# Nanobody design against a Cerasicoccus winged helix-turn-helix transcriptional regulator

Target sequence: MEQAARSAPPPITIDPLQEQCGVRAALDVVRGRWKPFIMYELHMRRCRYSELQAAIPQVSAQALTKQLRELEHDGVVKRTVIDDSPVRVVYELTEFGWTLGDILDRLEEWGNDFLKRRNPGHQSQVCE

Starting nanobody, numbered sequentially along its chain: EVQLVESGGGLVQAGGSLRLSCVASGIDIITRAIAWYRQPPGNERDWVATIYGSKILYADSVKGRFTVSRDNAKNTLYLQMNSLEPEDTATYYCWDLRIDIWGQGTLVTVSS

Predicted starting complex, target first:
């Protein structure tokens, strides 16, 4: 349901950067069990909410909604109204989100090598 | 200036095959998420497949029948379409997701 009445979101208590380095700031943006999977799907296509849910069947609706909202707040993801027949609302990456995607690609490569070093039977899959 | 130009469409009988090309200029396709979309007559554009780096993702309706590949030296993306069905009749487009640039499209008609 994309038209829920807007109640005040939970307070976001973020001390911006707290004198932390840019690496910590970047990690905070992608902190969340499902954000890498959301980013992957949006890297490949624009998605309606239901398409993201179907692509990540393990995620609860509450977690998906929360993590999409966080990515929107951080300027990585946006909702776009597609004036089709019928009108559709899709999620997609912002230009800033595409720059983060480039970084996540490199992180995925490193992570796959890490997993191979620990588990020789490692199964190469989209971020799980 | 960025351009994507599709070609290779045509009329084919059900069960047949076609290979579509998408030639890019102004961008290097190896660094881009490039998608194939199709628009059946009177309908919305539907996602078909996307290639980005070493990752390829297909819509369920085309898995096992369609294959995406690219020739980096020619800056060209291909869509090999096998076991074509009348439901595959559409104008096929390639699209750069990041800069929102579409090609002109190439028409594929599959007769029964």
């Amino acid at each position: 349901m994309e038209q829920a009445a807007r109640s005040a979101p939970p307070p976001i208590t973020i001390d911006p950067l707290q004198e932390q380095c840019g690496v910590r700031a970047a990690l905070d943006v992608v902190r969340g069990r499902w954000k890498p999977f959301i980013m992957y799907e949006l890297h490949m296509r624009r998605c309606r909410y239901s398409e993201l849910q179907a692509a990540i069947p393990q995620v609860s609706a509450q977690a998906l909604t929360k993590q999409l909202r966080e990515l929107e707040h951080d300027g990585v993801v946006k909702r776009t109204v597609i004036d089709d027949s019928p009108v559709r609302v899709v999620y997609e990456l912002t230009e800033f989100g595409w720059t983060l995607g480039d970084i996540l690609d490199r992180l995925e490569e490193w992570g796959n090598d890490f997993l191979k070093r620990r588990n020789p039977g490692h199964q190469s899959q989209v971020c799980e | 200036e960025v351009q994507l130009v599709e070609s290779g469409g045509g009329l084919v009988q059900a069960g047949g095959s076609l290979r579509l090309s998408c030639v890019a200029s102004g961008i290097d396709i190896i660094t881009r998420a490039i998608a194939w979309y199709r628009q059946p007559p009177g309908n919305e554009r539907d996602w078909v497949a996307t290639i980005y780096g070493s990752k390829i993702l297909y819509a369920d309706s085309v898995k096992g029948r369609f294959t995406v590949s690219r020739d980096n030296a020619k800056n060209t993306l291909y869509l090999q379409m096998n076991s074509l069905e009348p439901e595959d009749t559409a104008t096929y487009y390639c699209w750069d997701l990041r800069i929102d640039i579409w090609g002109q499209g190439t028409l594929v008609t599959v007769s029964s």

All structures and outcomes here are computed, not measured.

## CDR2 and CDR3 around target Met44 and Trp98

Problem: How do the binder mutations Y52T, L57M and R98E affect the starting design, our baseline?

Solution: The variant scores far below it and is dropped. In the baseline, binder Tyr52 hydrogen-bonds to target Asp102 and Asp105, Leu57 rests on target Met44, and Arg98 forms salt bridges with target Glu95 and Asp102. The variant has no reliable pose, but those acids would plausibly repel glutamate at 98.

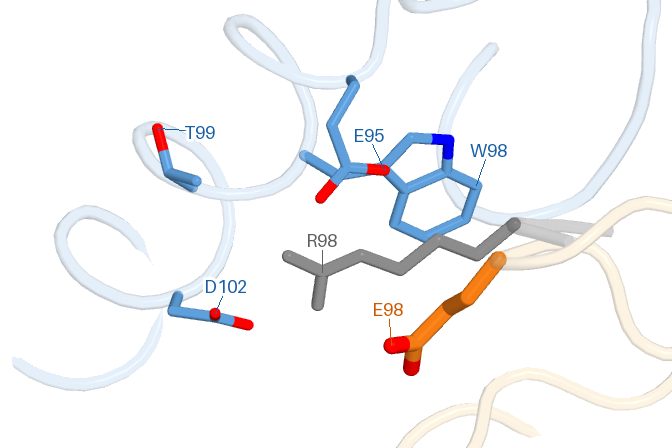
R98E overlaid on the baseline pose, with the old side chain gray, the new one orange, and target Glu95, Trp98 and Asp102 blue. Throughout, dashed lines are the polar contacts of just the one model drawn; the text goes by what most predictions agree on, which may be fewer bonds.

Problem: What follows from A33L, L57F and D100Y?

Solution: This combination comes out far behind in the prediction, with its placement uncertain. Tyrosine cannot keep binder Asp100's salt bridge to target Arg46. The larger side chains at 33 and 57 may also crowd target Trp98 and Met44.

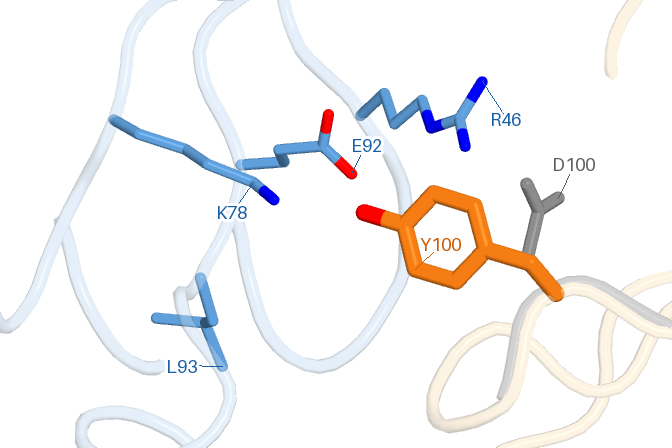
D100Y overlaid on the baseline pose, near target Arg46 and Glu92.

Problem: How do Y52F, I56V, L57Q and L97F fare?

Solution: They score far below the baseline, and no dependable complex emerges. Binder Tyr52 loses its hydrogen-bonding hydroxyl, while Leu57 turns polar beside target Met44, which Ile56 only grazes. Phenylalanine may fit poorly where binder Leu97 nestles against target Met44, Arg45 and Trp98.

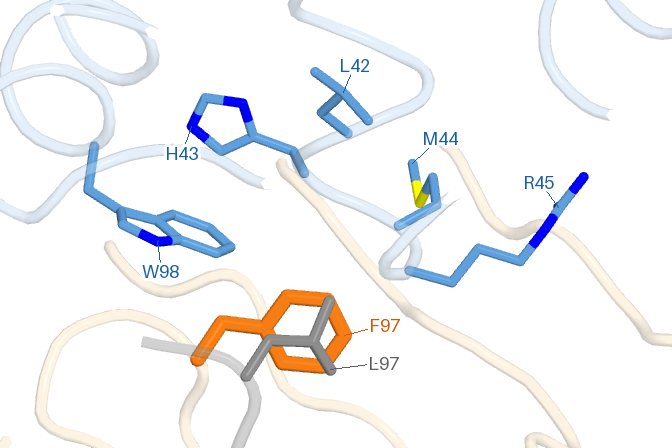
L97F among target Met44, Arg45 and Trp98.

Problem: What happens with Y52W, L57M and R98G?

Solution: The variant comes out behind. Its contacts are uncertain, but glycine cannot replace binder Arg98's salt bridges or its packing on target Trp98, and tryptophan lacks Tyr52's hydroxyl. Either loss could contribute.

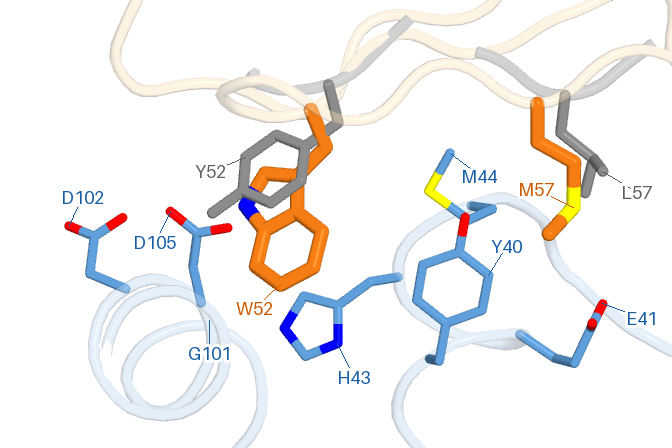
Y52W and L57M near target His43, Met44 and Asp105.

Problem: Where do T50I, L57I, W95F and L97F leave the design?

Solution: It lands far below the baseline, without a trustworthy pose. Binder Thr50 hydrogen-bonds to the backbone of target Met44, which an isoleucine side chain cannot do. The other mutations reshape side chains lying against target Met44, Arg45, Arg46 and Trp98, so the cause cannot be isolated.

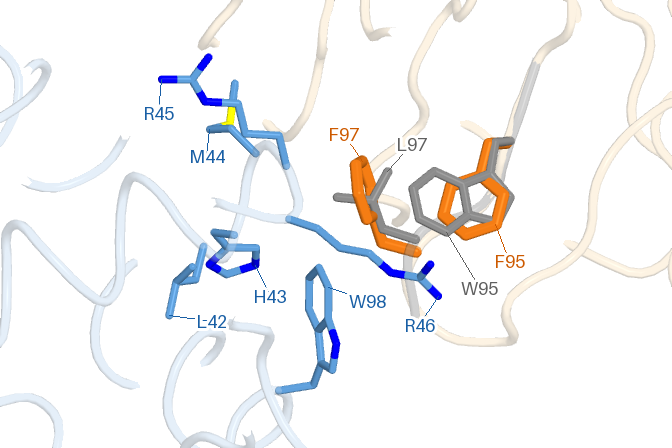
L97F and W95F overlaid on the baseline pose, near target Arg45, Arg46 and Trp98.

Problem: What is the effect of W95E with R98F?

Solution: The pair comes out far behind. Binder Trp95 lies against target Arg46, and glutamate could in principle pair with that arginine, but no credible structure supports this. Phenylalanine at 98 meanwhile removes the charge facing target Glu95 and Asp102.

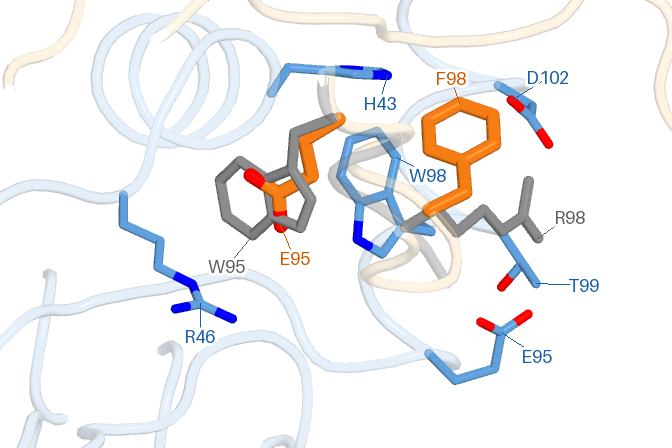
R98F and W95E overlaid on the baseline pose, near target Arg46, Glu95 and Asp102.

Problem: How do T50V, K55R and R98N compare with the baseline?

Solution: They score far below it, leaving the pose unresolved. Arginine keeps the charge with which binder Lys55 engages target Asp105 and Glu108. Losing the hydroxyl at 50 and the charge at 98 therefore seems the likelier cost.

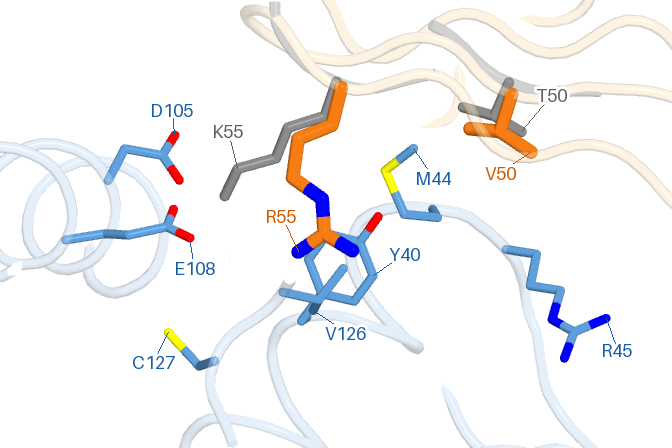
K55R and T50V overlaid on the baseline pose, near target Met44, Asp105 and Glu108.

Problem: What do Y52F and R98L do together?

Solution: The prediction puts them far behind and cannot place the binder reliably. Both side chains could still pack, but they lack the polar groups that meet target Glu95, Asp102 and Asp105. This suggests that hydrophobic contact alone does not satisfy that acidic patch.

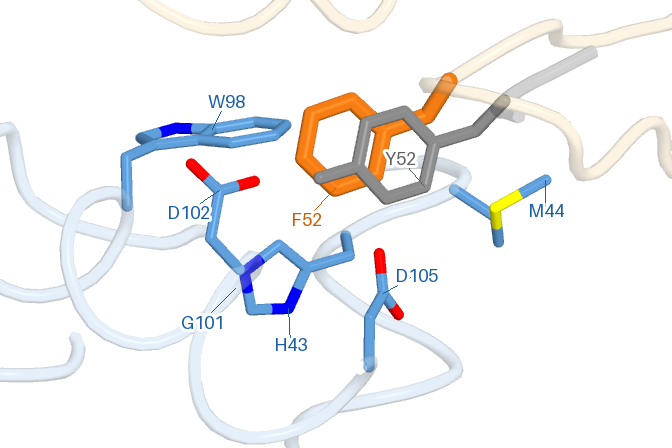
Y52F beside target His43, Asp102 and Asp105.

## The acidic rim at target Glu41 and Asp105

Problem: What results from A33K, Y52R, K55N and L57M?

Solution: The variant scores below the baseline, which is still the starting design. Arginine could suit target Asp105, but asparagine gives up binder Lys55's salt bridges, and lysine puts a long, charged chain where Ala33 meets target Trp98. Without a settled pose, these remain guesses.

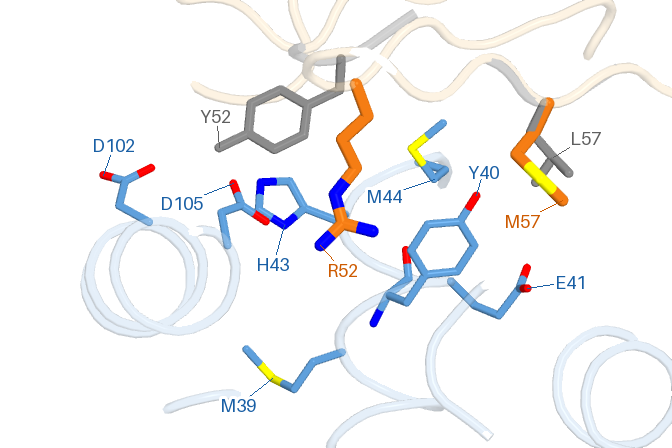
Y52R and L57M overlaid on the baseline pose, near target His43, Met44 and Asp105.

Problem: How does the design respond to I34L, L57K and R98K?

Solution: It comes out ahead and becomes the baseline. Binder Lys57 keeps leucine's contact with target Met44 and adds a salt bridge to Glu41, as suits a hydrocarbon stem with a charged tip. That gain may outweigh the losses: Lys98 still lies against target Trp98 but lacks arginine's salt bridges here, and Tyr52 loses its hydrogen bond to target Asp105.

A close like-charge approach between binder Glu44 and target Asp84 also disappears. Position 34 makes no steady contact before or after.

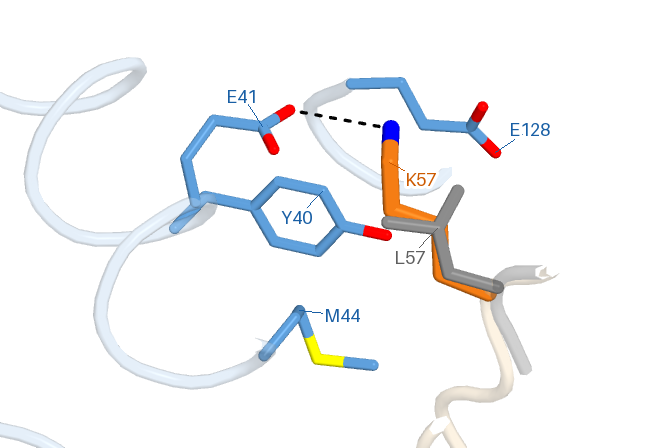
L57K beside target Glu41 and Met44.

Problem: What changes with Y52R and L97V?

Solution: This variant scores above the baseline, and both mutations carry forward. Where binder Tyr52 rested on target His43 and Trp98, Arg52 lies along His43 and Met44 and forms a salt bridge with Asp105. The smaller Val97 keeps target Met44 and Trp98 but no longer reaches Arg45, and binder Lys57 leaves Met44.

The new charge pair plausibly helps, although neither mutation is tested alone. Y52R also appeared in a losing variant, so its companions seem to matter.

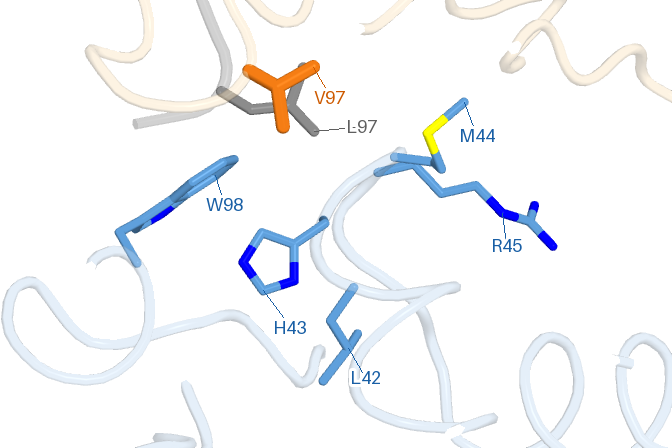
L97V among target Met44, Arg45 and Trp98.

Problem: What comes of R52Y, V97L and K98E?

Solution: The result falls far below the baseline, with no convincing pose. The reversions undo the previous step, including the salt bridge to target Asp105. Binder Lys98 pairs with target Glu95 in the current baseline, so glutamate probably adds repulsion.

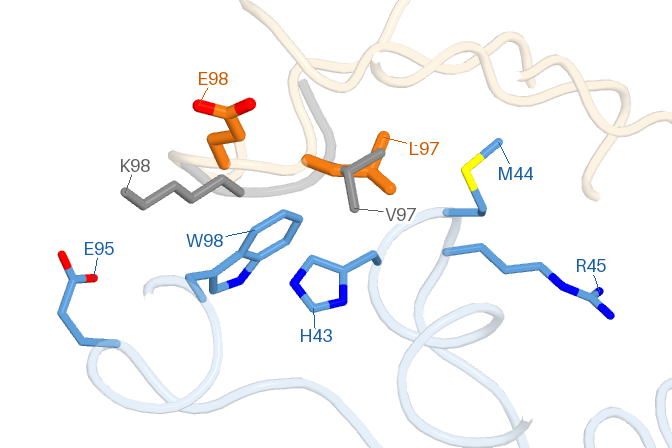
V97L and K98E overlaid on the baseline pose, near target Met44, Glu95 and Trp98.

## CDR2 at the backbone of target Met44

Problem: How does T50K with R52Y perform?

Solution: It comes out far behind, and its binding geometry is unclear. Lysine may be too long for the spot where binder Thr50 meets the backbone of target Met44. Tyrosine again removes Arg52's charge.

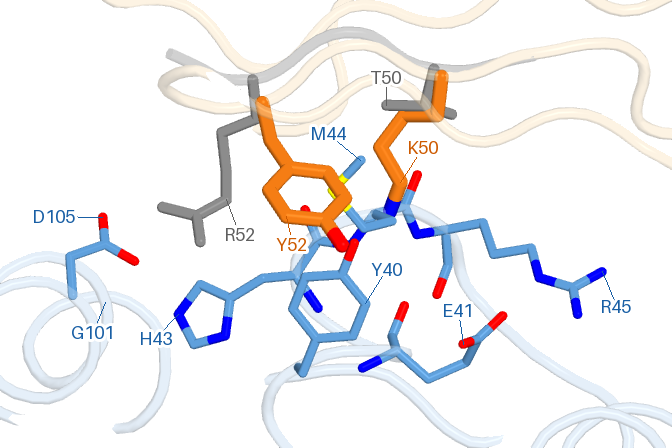
R52Y and T50K overlaid on the baseline pose, near target His43, Met44 and Asp105.

Problem: What about T50I, R52M and K98L?

Solution: These score far below the baseline. The binder gives up the hydroxyl facing target Met44 and the charges facing Asp105 and Glu95. No firm pose is found, perhaps because such polar contacts help orient the loops.

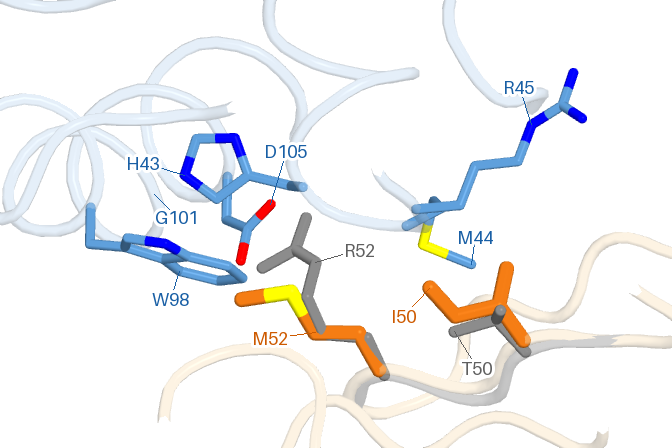
R52M and T50I overlaid on the baseline pose, near target His43, Met44 and Asp105.

Problem: Where does a variant with T50Y, R52L, I56N and K57Y stand?

Solution: It is far behind in the prediction, so the baseline holds. Its contacts cannot be trusted, but neutral residues at 52 and 57 forfeit the salt bridges to target Asp105 and Glu41. A ring at 50 may also crowd target Met44, which binder Ile56 only brushes.

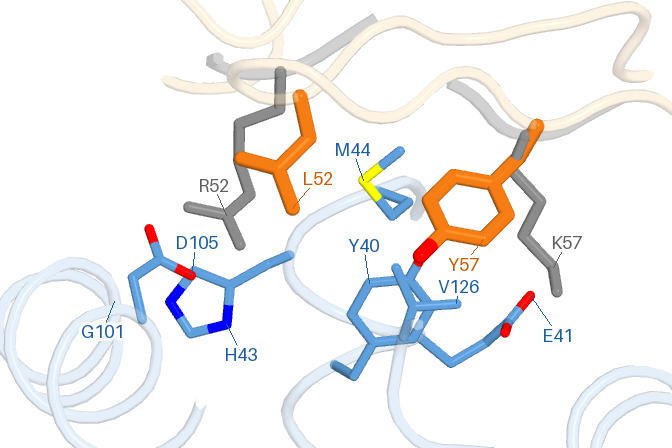
R52L and K57Y overlaid on the baseline pose, near target Glu41, Met44 and Asp105.

## CDR1 and CDR3 near target Trp98 and Arg46

Problem: What do R32S, A33V, I99L and D100T bring?

Solution: The variant comes out ahead and is kept. Binder Ala33 only skims target His43 and Trp98, whereas Val33 packs against Trp98, possibly filling a small gap. Thr100 trades aspartate's salt bridge with target Arg46 for a glancing contact with Glu92, and binder Val97 loses target Met44. Positions 32 and 99 make no steady contact either way, but indirect effects are possible, so valine cannot take sole credit.

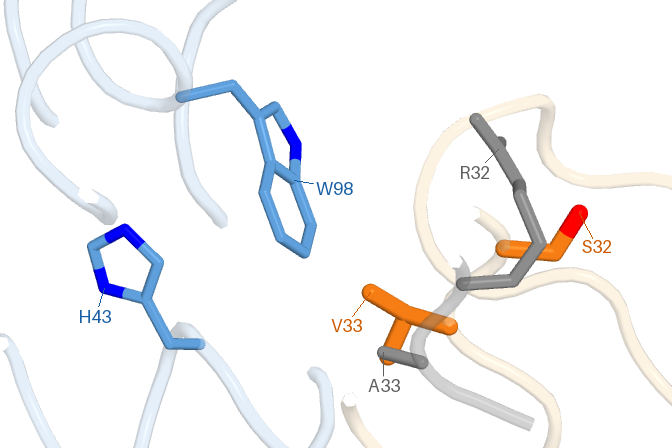
A33V and R32S, with target His43 and Trp98.

## What this target wants from a binder

That last variant is the best overall and scores far above the start, with a confidently predicted interface. It carries R32S, A33V, I34L, Y52R, L57K, L97V, R98K, I99L and D100T.

Final sequence: EVQLVESGGGLVQAGGSLRLSCVASGIDIITSVLAWYRQPPGNERDWVATIRGSKIKYADSVKGRFTVSRDNAKNTLYLQMNSLEPEDTATYYCWDVKLTIWGQGTLVTVSS

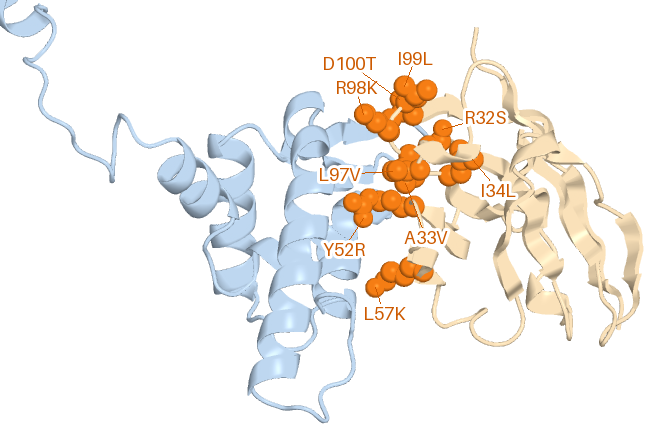
The final complex, with the target pale blue, the binder pale orange and side chains that differ from the start as orange spheres.

The predictions favor long, positive side chains in CDR2: Arg52 for target Asp105, Lys55 for target Asp105 and Glu108, and Lys57 for target Glu41. Arg52 also hydrogen-bonds to the backbone of target Gly101, while the small, polar Thr50 does so with target Met44.

Around target Trp98, they favor compact valines at binder positions 33 and 97, alongside Lys98. In the framework, binder Trp47 rests on target Arg45, and binder Glu44 pairs with target Arg48 and Arg88.

They disfavor replacing Thr50 or Lys55, putting a neutral or acidic residue at 98, and adding bulk such as leucine or lysine at 33 or phenylalanine at 97. Every variant combines mutations, so these preferences are inferred from patterns rather than established position by position.